The target is a VbhA family antitoxin protein from Xanthomonas.

Target sequence: MNANALHAANSAADDRLPAPKTEDELRERIGELESSIAAGEWEGVTYTPAMRDVLKRYALGEIGWSQLGKEIAAGD

Starting nanobody, numbered sequentially along the chain: QVQLVESGGGLVQAGGTLKLSCAASGSVGIPMNMAWYRQAPGKQRELVASINVVGITNYADSVKGRFTISKDNAENTLYLRMNSLKPEDTAVYYCKAYQLGGGTPAEYWGQGTQVTVSS

This is the structural model for those sequences.
């Protein structure tokens, strides 16, 4: 059973990352996001402000994996 | 821990087609970036194609128009369709992914799959 199939089947369940509880955790989560965007840009892909906003919401636990996938599929 | 496993390599004649797959397991979310790299004997590893989380792609000039990167988010699988293969495409092909919230390291590599193009 693959994790993506289980995750999709439980899209109504909370599939968000845990929200950061301290300033240090917040800083660390933002750093991970910035590093991933930089890695993609080194590989020649670009991120629009709208994409960065959606990804930030996911990274901070405001939206879950299923919602991120839906917004990506919609072209946002 | 994220694991990446490549498959689909093999021996093919020039002008032929191959489709590589890279299955990601152990992930709890969608990778931010995925890419194919390759390394020919005696050469440095080079970027072949990349795709970000929203589907924007990039290709090395040497493969543009011949190779297509794609991914299936539901199966967490990355693909590389290689058309019009040339002997110069002979290399070990590696899958790479960058994963948020999965711990350290955030960058993961597969073990590679051999592609050999005979003239």
């Amino acid at each position: 059973m693959n994790a993506n199939a289980l995750h999709a089947a439980n899209s109504a369940a909370d599939d968000r990352l845990p929200a950061p509880k301290t300033e240090d955790e917040l800083r660390e989560r933002i750093g991970e996001l910035e590093s991933s965007i930089a890695a993609g840009e080194w590989e020649g892909v670009t991120y629009t402000p709208a994409m960065r906003d959606v990804l930030k919401r996911y990274a901070l636990g405001e939206i879950g994996w299923s919602q991120l996938g839906k917004e990506i599929a919609a072209g946002d | 821990q994220v694991q990446l496993v490549e498959s689909g390599g093999g021996l093919v004649q020039a002008g032929g087609t191959l489709k590589l797959s890279c299955a990601a397991s152990g992930s709890v979310g969608i990778p931010m970036n995925m890419a194919w790299y390759r390394q020919a004997p005696g050469k440095q590893r080079e970027l072949v194609a990349s795709i970000n989380v929203v589907g924007i792609t990039n290709y090395a000039d040497s493969v543009k128009g011949r190779f297509t990167i794609s991914k299936d988010n539901a199966e967490n699988t990355l693909y590389l369709r290689m058309n019009s293969l040339k002997p110069e495409d002979t290399a070990v092909y590696y899958c790479k992914a960058y994963q948020l919230g999965g711990g350290t390291p955030a960058e993961y590599w597969g073990q590679g799959t051999q592609v050999t193009v005979s003239s």

All the structures and binding outcomes here come from a model, and none has been measured.

## Mutant 1: position 29

Q: Does G to Y at position 29 leave the starting design's binding unchanged?

A: No, predicted binding goes down. The binder's G29, in CDR1, only grazes target Y58 and W65, and with tyrosine there the model cannot place the binder reliably. The loop may need glycine's flexibility or lack room for a ring. The starting design remains the current lead.

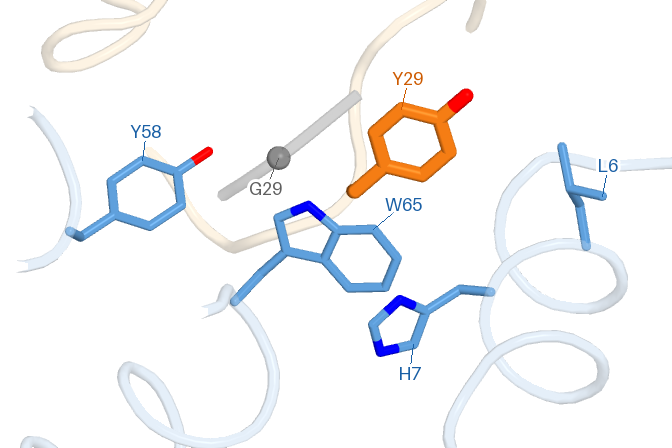
G to Y at position 29 near target Y58 and W65, with the old side chain gray, the new one orange and target residues blue. The close-ups each come from a single predicted structure, whose polar contacts are dashed; some don't hold up in repeat predictions, and the text doesn't count them.

## Mutant 2: positions 51, 52 and 58

Q: Following I to Y at position 51, N to I at 52 and N to D at 58, how does the binder compare with the current lead?

A: It is predicted to bind worse. In CDR2, I51 has no stable target contact, but N52 and N58 hydrogen-bond to the backbone of target T46 and E43, respectively. Isoleucine cannot make such a bond, and aspartate brings negative charge near a glutamate. The mutant has no dependable pose, and no single edit can be blamed.

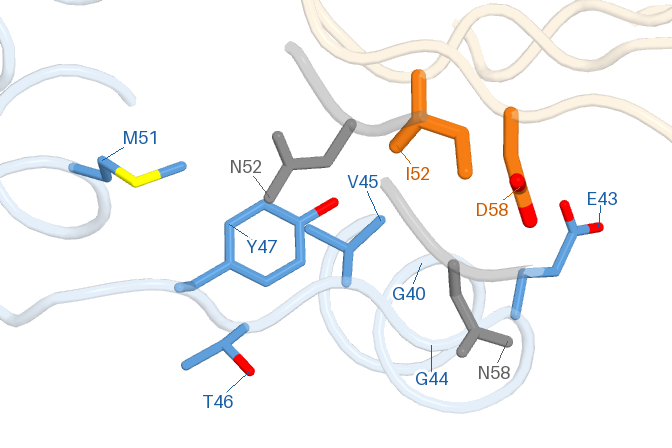
N to I at position 52 and N to D at 58, beside target E43 through Y47.

## Mutant 3: position 100

Q: Imagine a binder that differs from the current lead only by L to Y at position 100. How would its affinity compare?

A: Its predicted affinity is lower. L100, in CDR3, rests against target E32, L33, Y58 and A59. The mutant's placement is uncertain, so perhaps this version of the binder cannot accommodate the larger ring.

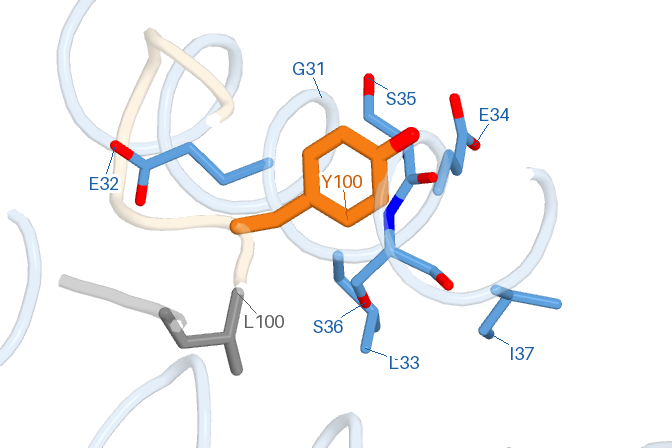
L to Y at position 100, laid onto the earlier design's pose near target E32, L33 and S36.

## Mutant 4: position 100

Q: Is L to E at position 100 expected to enhance or reduce affinity?

A: It is expected to reduce it. No convincing pose emerges. Glutamate replaces leucine's greasy contact with a charge, plausibly a poor match for a largely hydrophobic patch bordered by the target's acidic E32.

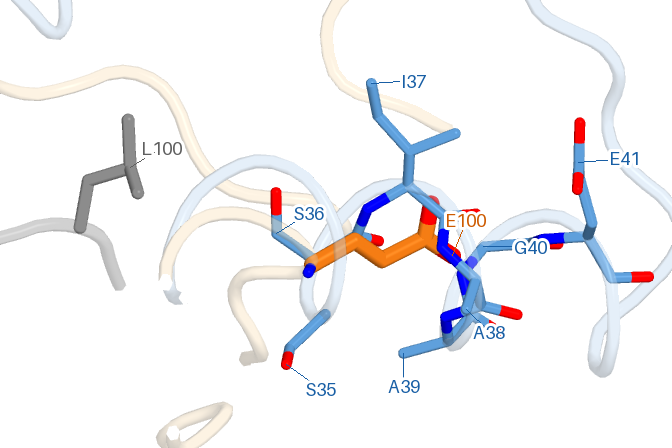
L to E at position 100, laid onto the earlier design's pose near target S35 through E41.

## Mutant 5: position 56

Q: Does I to T at position 56 lose or gain affinity relative to the current lead?

A: It gains predicted affinity and becomes the current lead. I56, in CDR2, touches target V45 and M51, while threonine keeps only V45. Losing a contact does not explain the gain, though a smaller, more polar residue may sit more comfortably beside this target loop.

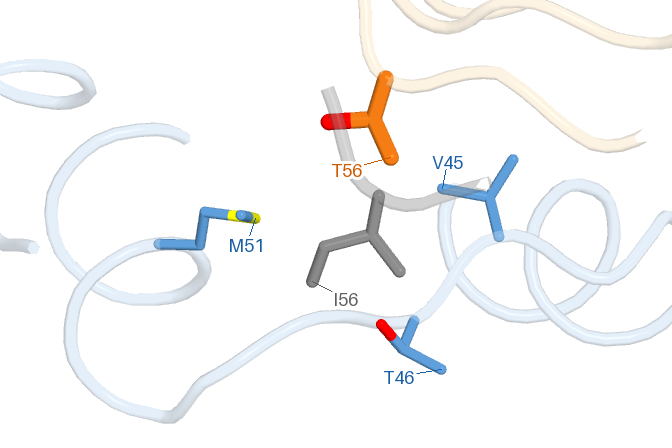
I to T at position 56, with target V45, T46 and M51.

## Mutant 6: position 98

Q: Should Y to H at position 98 go into affinity maturation?

A: It is optional, as predicted binding is about the same. Y98, in CDR3, lies against target S35 and S36 and hydrogen-bonds to the backbone of E32. Histidine instead bonds to S36 and touches S36 and A39. The trade seems even, and the current lead stays.

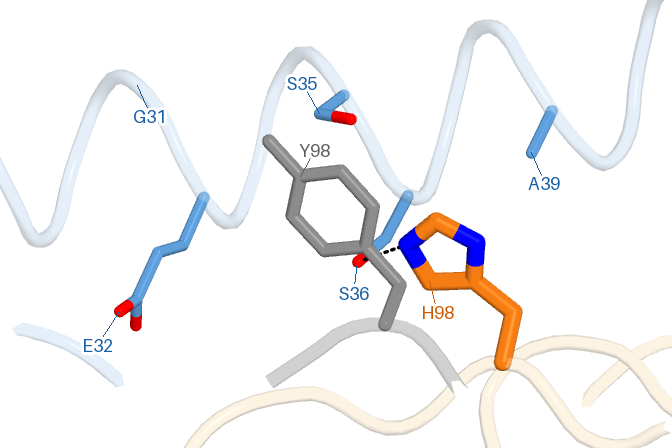
Y to H at position 98, with target E32, S35, S36 and A39.

## Mutant 7: position 53

Q: Does V to I at position 53 leave binding unchanged?

A: No, predicted binding goes up, and this becomes the current lead. V53, in CDR2, contacts target L68 in this model, and isoleucine reaches Y58 as well. The extra carbon probably fills hydrophobic space while preserving valine's branching next to the backbone.

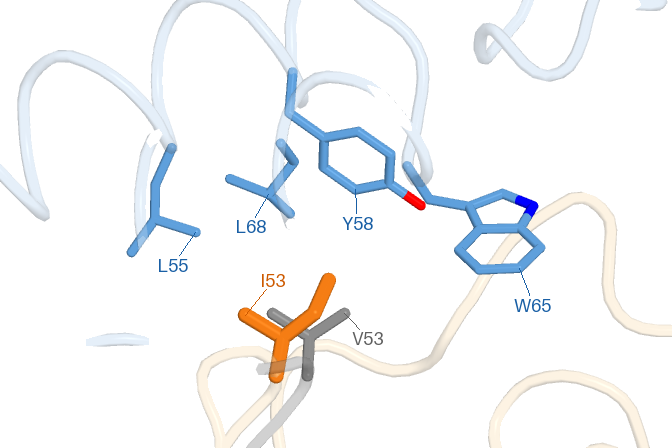
V to I at position 53, with target L55, Y58, W65 and L68.

## Mutant 8: position 100

Q: Following L to Y at position 100, how does the binder compare with the new current lead?

A: It is predicted to bind far worse. Leucine here touches target L17, E32, Y58 and A59, and tyrosine again leaves the pose unresolved. The two CDR2 edits have not made this swap tolerable.

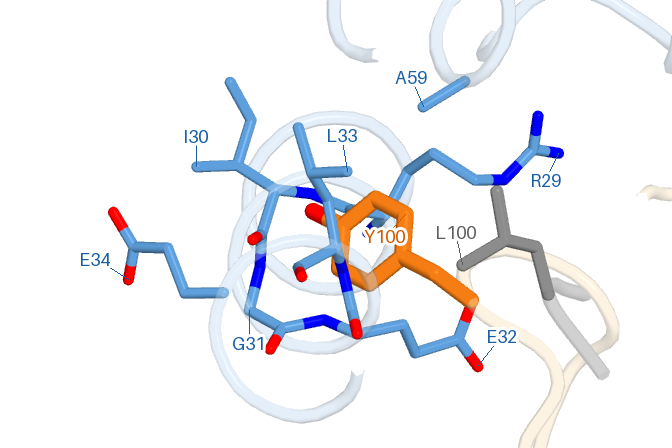
L to Y at position 100, laid onto the earlier design's pose near target R29, E32, L33 and A59.

## Mutant 9: position 53

Q: Imagine changing only I to L at position 53. How would affinity compare?

A: Predicted affinity is far lower. I53 nestles against target Y58 and L68, whereas the leucine mutant finds no trustworthy pose. The two residues are the same size but branch at different carbons, suggesting that shape matters here beyond hydrophobicity.

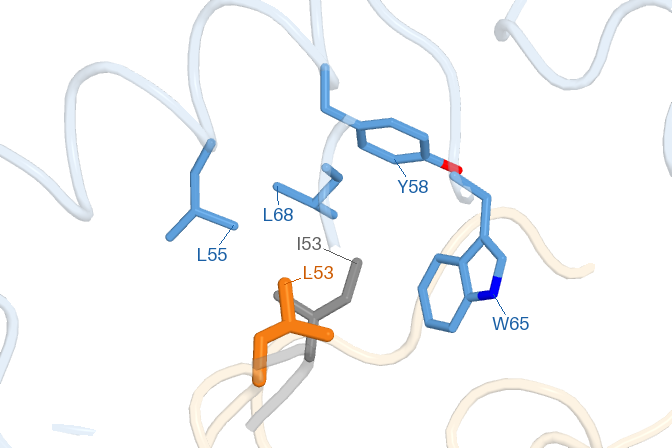
I to L at position 53, with target L55, Y58, W65 and L68.

## Mutant 10: position 98

Q: With I53 in place, is Y to H at position 98 expected to enhance or reduce affinity?

A: It is expected to enhance it, giving a new current lead. Tyrosine now touches target S35, S36 and A39 without a hydrogen bond, so histidine's bond to S36 may be a net gain this time. Contacts shift elsewhere too: binder M32 leaves target Y58 for Y47, gaining a hydrogen bond through its own backbone.

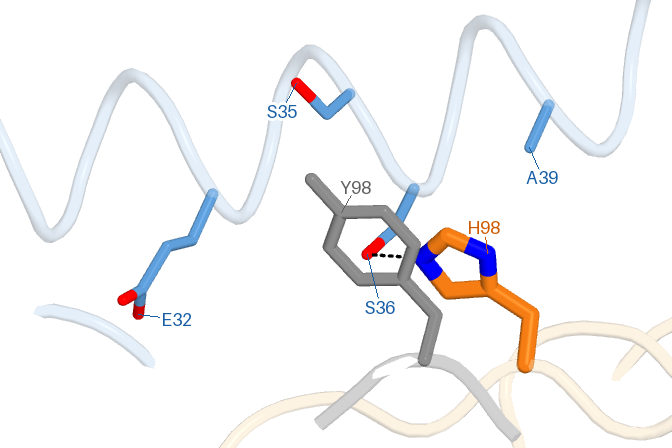
Y to H at position 98, beside target S35, S36 and A39.

## Mutant 11: positions 30, 31 and 100

Q: Does combining I to P at position 30, P to I at 31 and L to Y at 100 lose or gain affinity?

A: It gains predicted affinity, and all three edits join the current lead. In CDR1, P30 keeps isoleucine's contacts with target Y58 and W65 but loses L68, while position 31 has no lasting contact either way. Where leucine touches just target E32 and L33, Y100 adds Y58, A59 and a hydrogen bond to R29's backbone. The backbone of binder G101 also bonds to target E32.

Tyrosine alone scored as a loss twice, so context seems to matter. The moved proline or the earlier H98 may help it fit, but no mutant separates these effects.

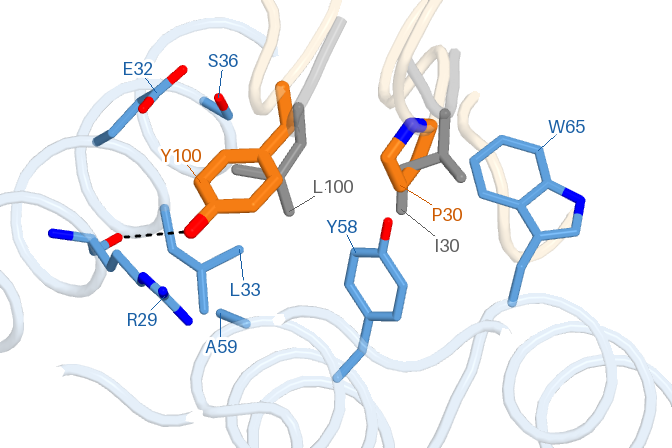
L to Y at position 100 and I to P at 30, with target R29, E32, L33, Y58, A59 and W65.

## Mutant 12: positions 98, 100 and 107

Q: Should H to M at position 98, Y to W at 100 and E to Q at 107 go forward together?

A: No, they are predicted to undermine binding severely. M98 and W100 retain the packing but lose the hydrogen bonds to target S36 and R29. Position 107, also in CDR3, loses only a faint contact with target A39. Binder N33 and G101 each drop a hydrogen bond too. Lost polar contacts are a likely cause, though the edits cannot be judged separately.

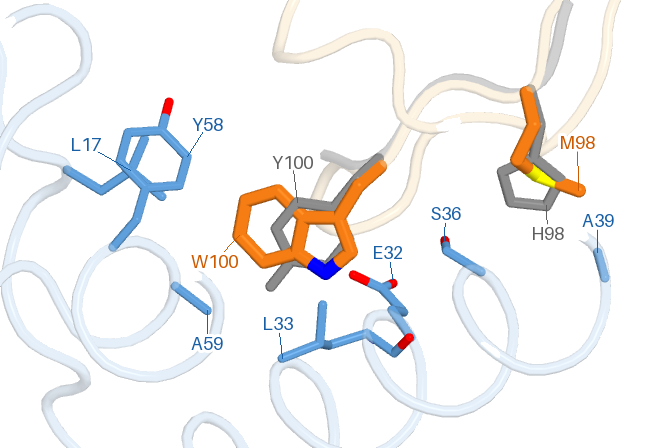
Y to W at position 100 and H to M at 98, with target E32, L33, S36, A39, Y58 and A59.

## Mutant 13: positions 52, 53 and 56

Q: Do N to D at position 52, I to G at 53 and T to S at 56 leave binding unchanged?

A: No, predicted binding falls sharply, and the model settles on no clear pose. Aspartate puts a charge where N52 bonds to target T46's backbone. Glycine removes the side chain now lying against target Y47 and I72, and serine trims the one touching V45. Any of these could contribute.

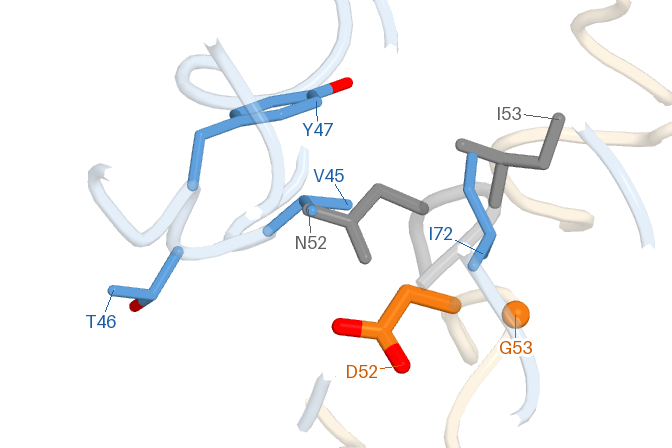
N to D at position 52 and I to G at 53, with target V45, T46, Y47 and I72.

## Mutant 14: position 101

Q: Following G to Y at position 101, how does the binder compare with the current lead?

A: It is predicted to bind worse. G101's backbone bond to target E32 gives way to a glancing contact with Y58. A few packing contacts appear elsewhere, but binder N33 loses its bonds to target S36 and Y47. The ring may shift CDR3 enough to disturb neighboring CDR1.

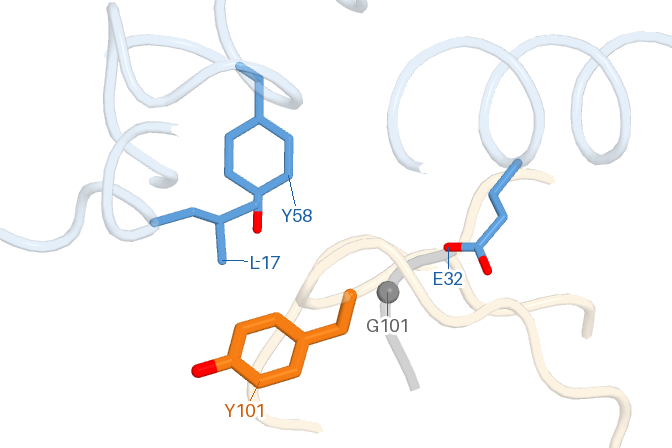
G to Y at position 101, with target L17, E32 and Y58.

## Mutant 15: position 33

Q: Imagine changing only N to A at position 33. How would affinity compare?

A: Predicted affinity is much lower. N33, in CDR1, hydrogen-bonds to target Y47 and the backbone of S36 while resting on G40. Alanine merely brushes G40 and E43. This single edit suggests that the amide is an anchor, bridging a target helix and the loop after it.

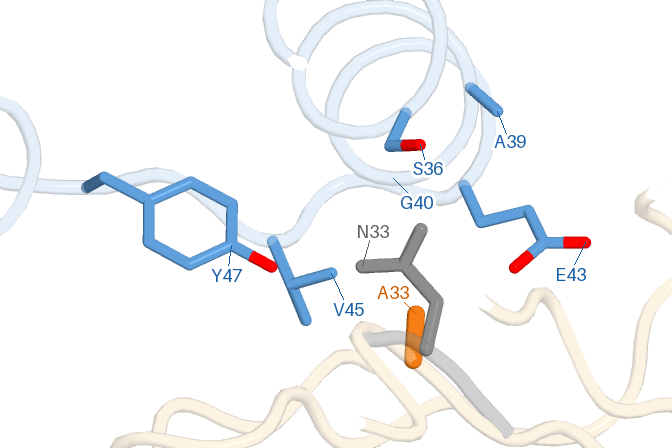
N to A at position 33, with target S36, G40, E43 and Y47.

## Mutant 16: position 53

Q: Is I to R at position 53 expected to enhance or reduce affinity?

A: It is expected to reduce it greatly. Arginine abandons isoleucine's contacts with target Y47 and I72, reaching L68 and W65 and bonding to W65's backbone. Binder V54 also loses touch with target Y47. The new bond apparently cannot repay putting a long, charged chain in a hydrophobic site.

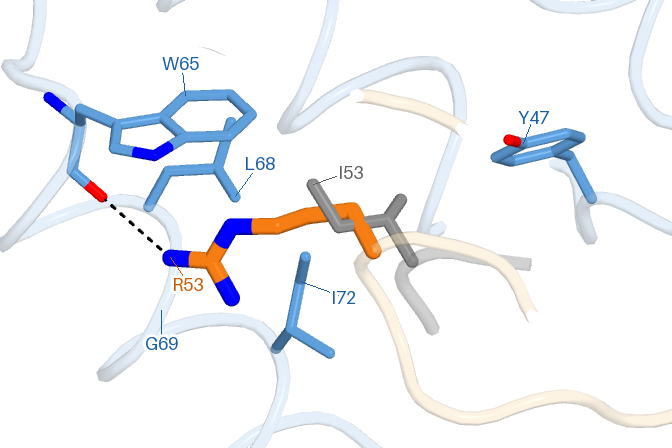
I to R at position 53, with target Y47, W65, L68 and I72.

## Mutant 17: position 57

Q: Does T to V at position 57 lose or gain affinity?

A: Neither, according to the prediction, so the current lead stays. Both residues only skim target V45 from CDR2. They are similar in shape, and threonine's hydroxyl seems to contribute little.

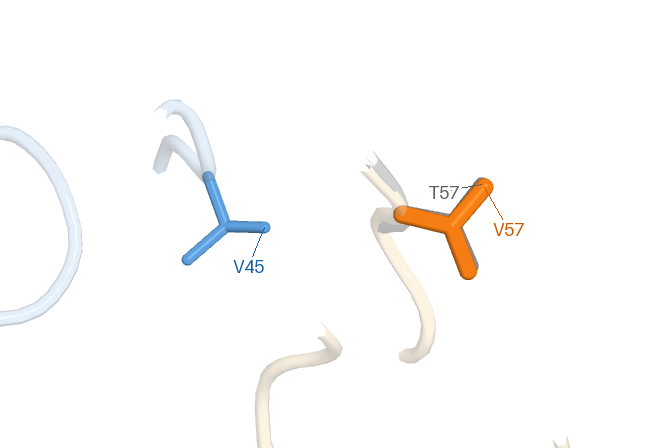
T to V at position 57, beside target V45.

## Mutant 18: positions 30, 32 and 100

Q: Should P to I at position 30, M to Y at 32 and Y to F at 100 go forward together?

A: No, they are predicted to weaken binding greatly. Binder I30 loses target W65. Binder Y32 keeps its backbone bond to target Y47 but trades packing there for L33. F100 lacks the hydroxyl that presumably bonds to target R29, and it loses Y58 too. G101's bond to target E32 also disappears. Which edit costs most is unknown.

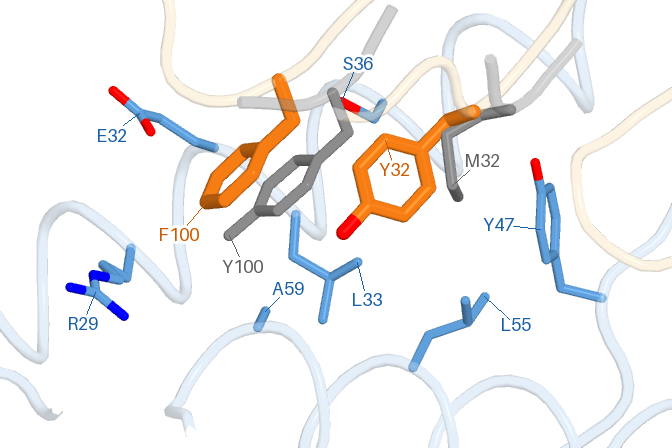
Y to F at position 100 and M to Y at 32, with target R29, E32, L33, S36, Y47 and L55.

## What the target wants

The best design overall is mutant 11, which carries P30, I31, I53, T56, H98 and Y100. It has a confidently modelled interface and is predicted to bind far better than the start.

Final sequence: QVQLVESGGGLVQAGGTLKLSCAASGSVGPIMNMAWYRQAPGKQRELVASINIVGTTNYADSVKGRFTISKDNAENTLYLRMNSLKPEDTAVYYCKAHQYGGGTPAEYWGQGTQVTVSS

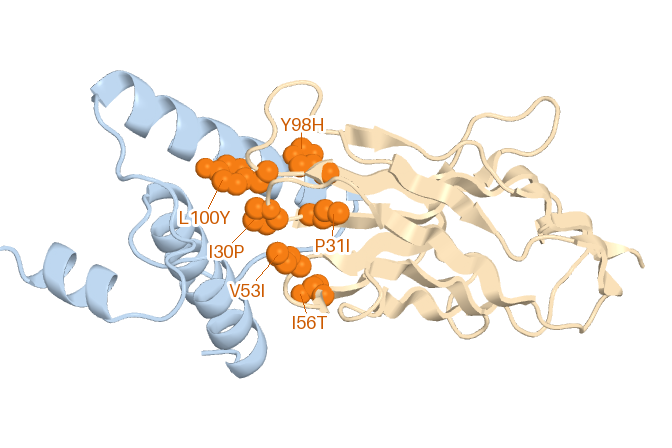
The whole final complex, with the target pale blue, the binder pale orange and side chains that differ from the start as orange spheres.

The predictions favor a binder that pairs well-placed hydrogen bonds with snug hydrophobic packing. Around target S36, they favor the amide of N33 and, once I53 is present, histidine at 98. Along the target's loop, binder N52 and N58 bond to the backbone, and the small T56 rests on V45. Target E43 is held by binder Y37, L47, S50, N58 and a salt bridge from K96, though none of these is tested alone.

For the target's hydrophobic face, including Y47, L55, Y58, W65 and I72, the best design offers P30, M32, I53 and V54. Position 53 appears to want a hydrophobic residue branched next to the backbone, with isoleucine preferred. Tyrosine at 100 is favored only in the company of the final design's other edits.

The predictions argue against tyrosine in place of the glycines at 29 and 101, leucine or arginine at 53, glutamate at 100, and stripping the amide from N33.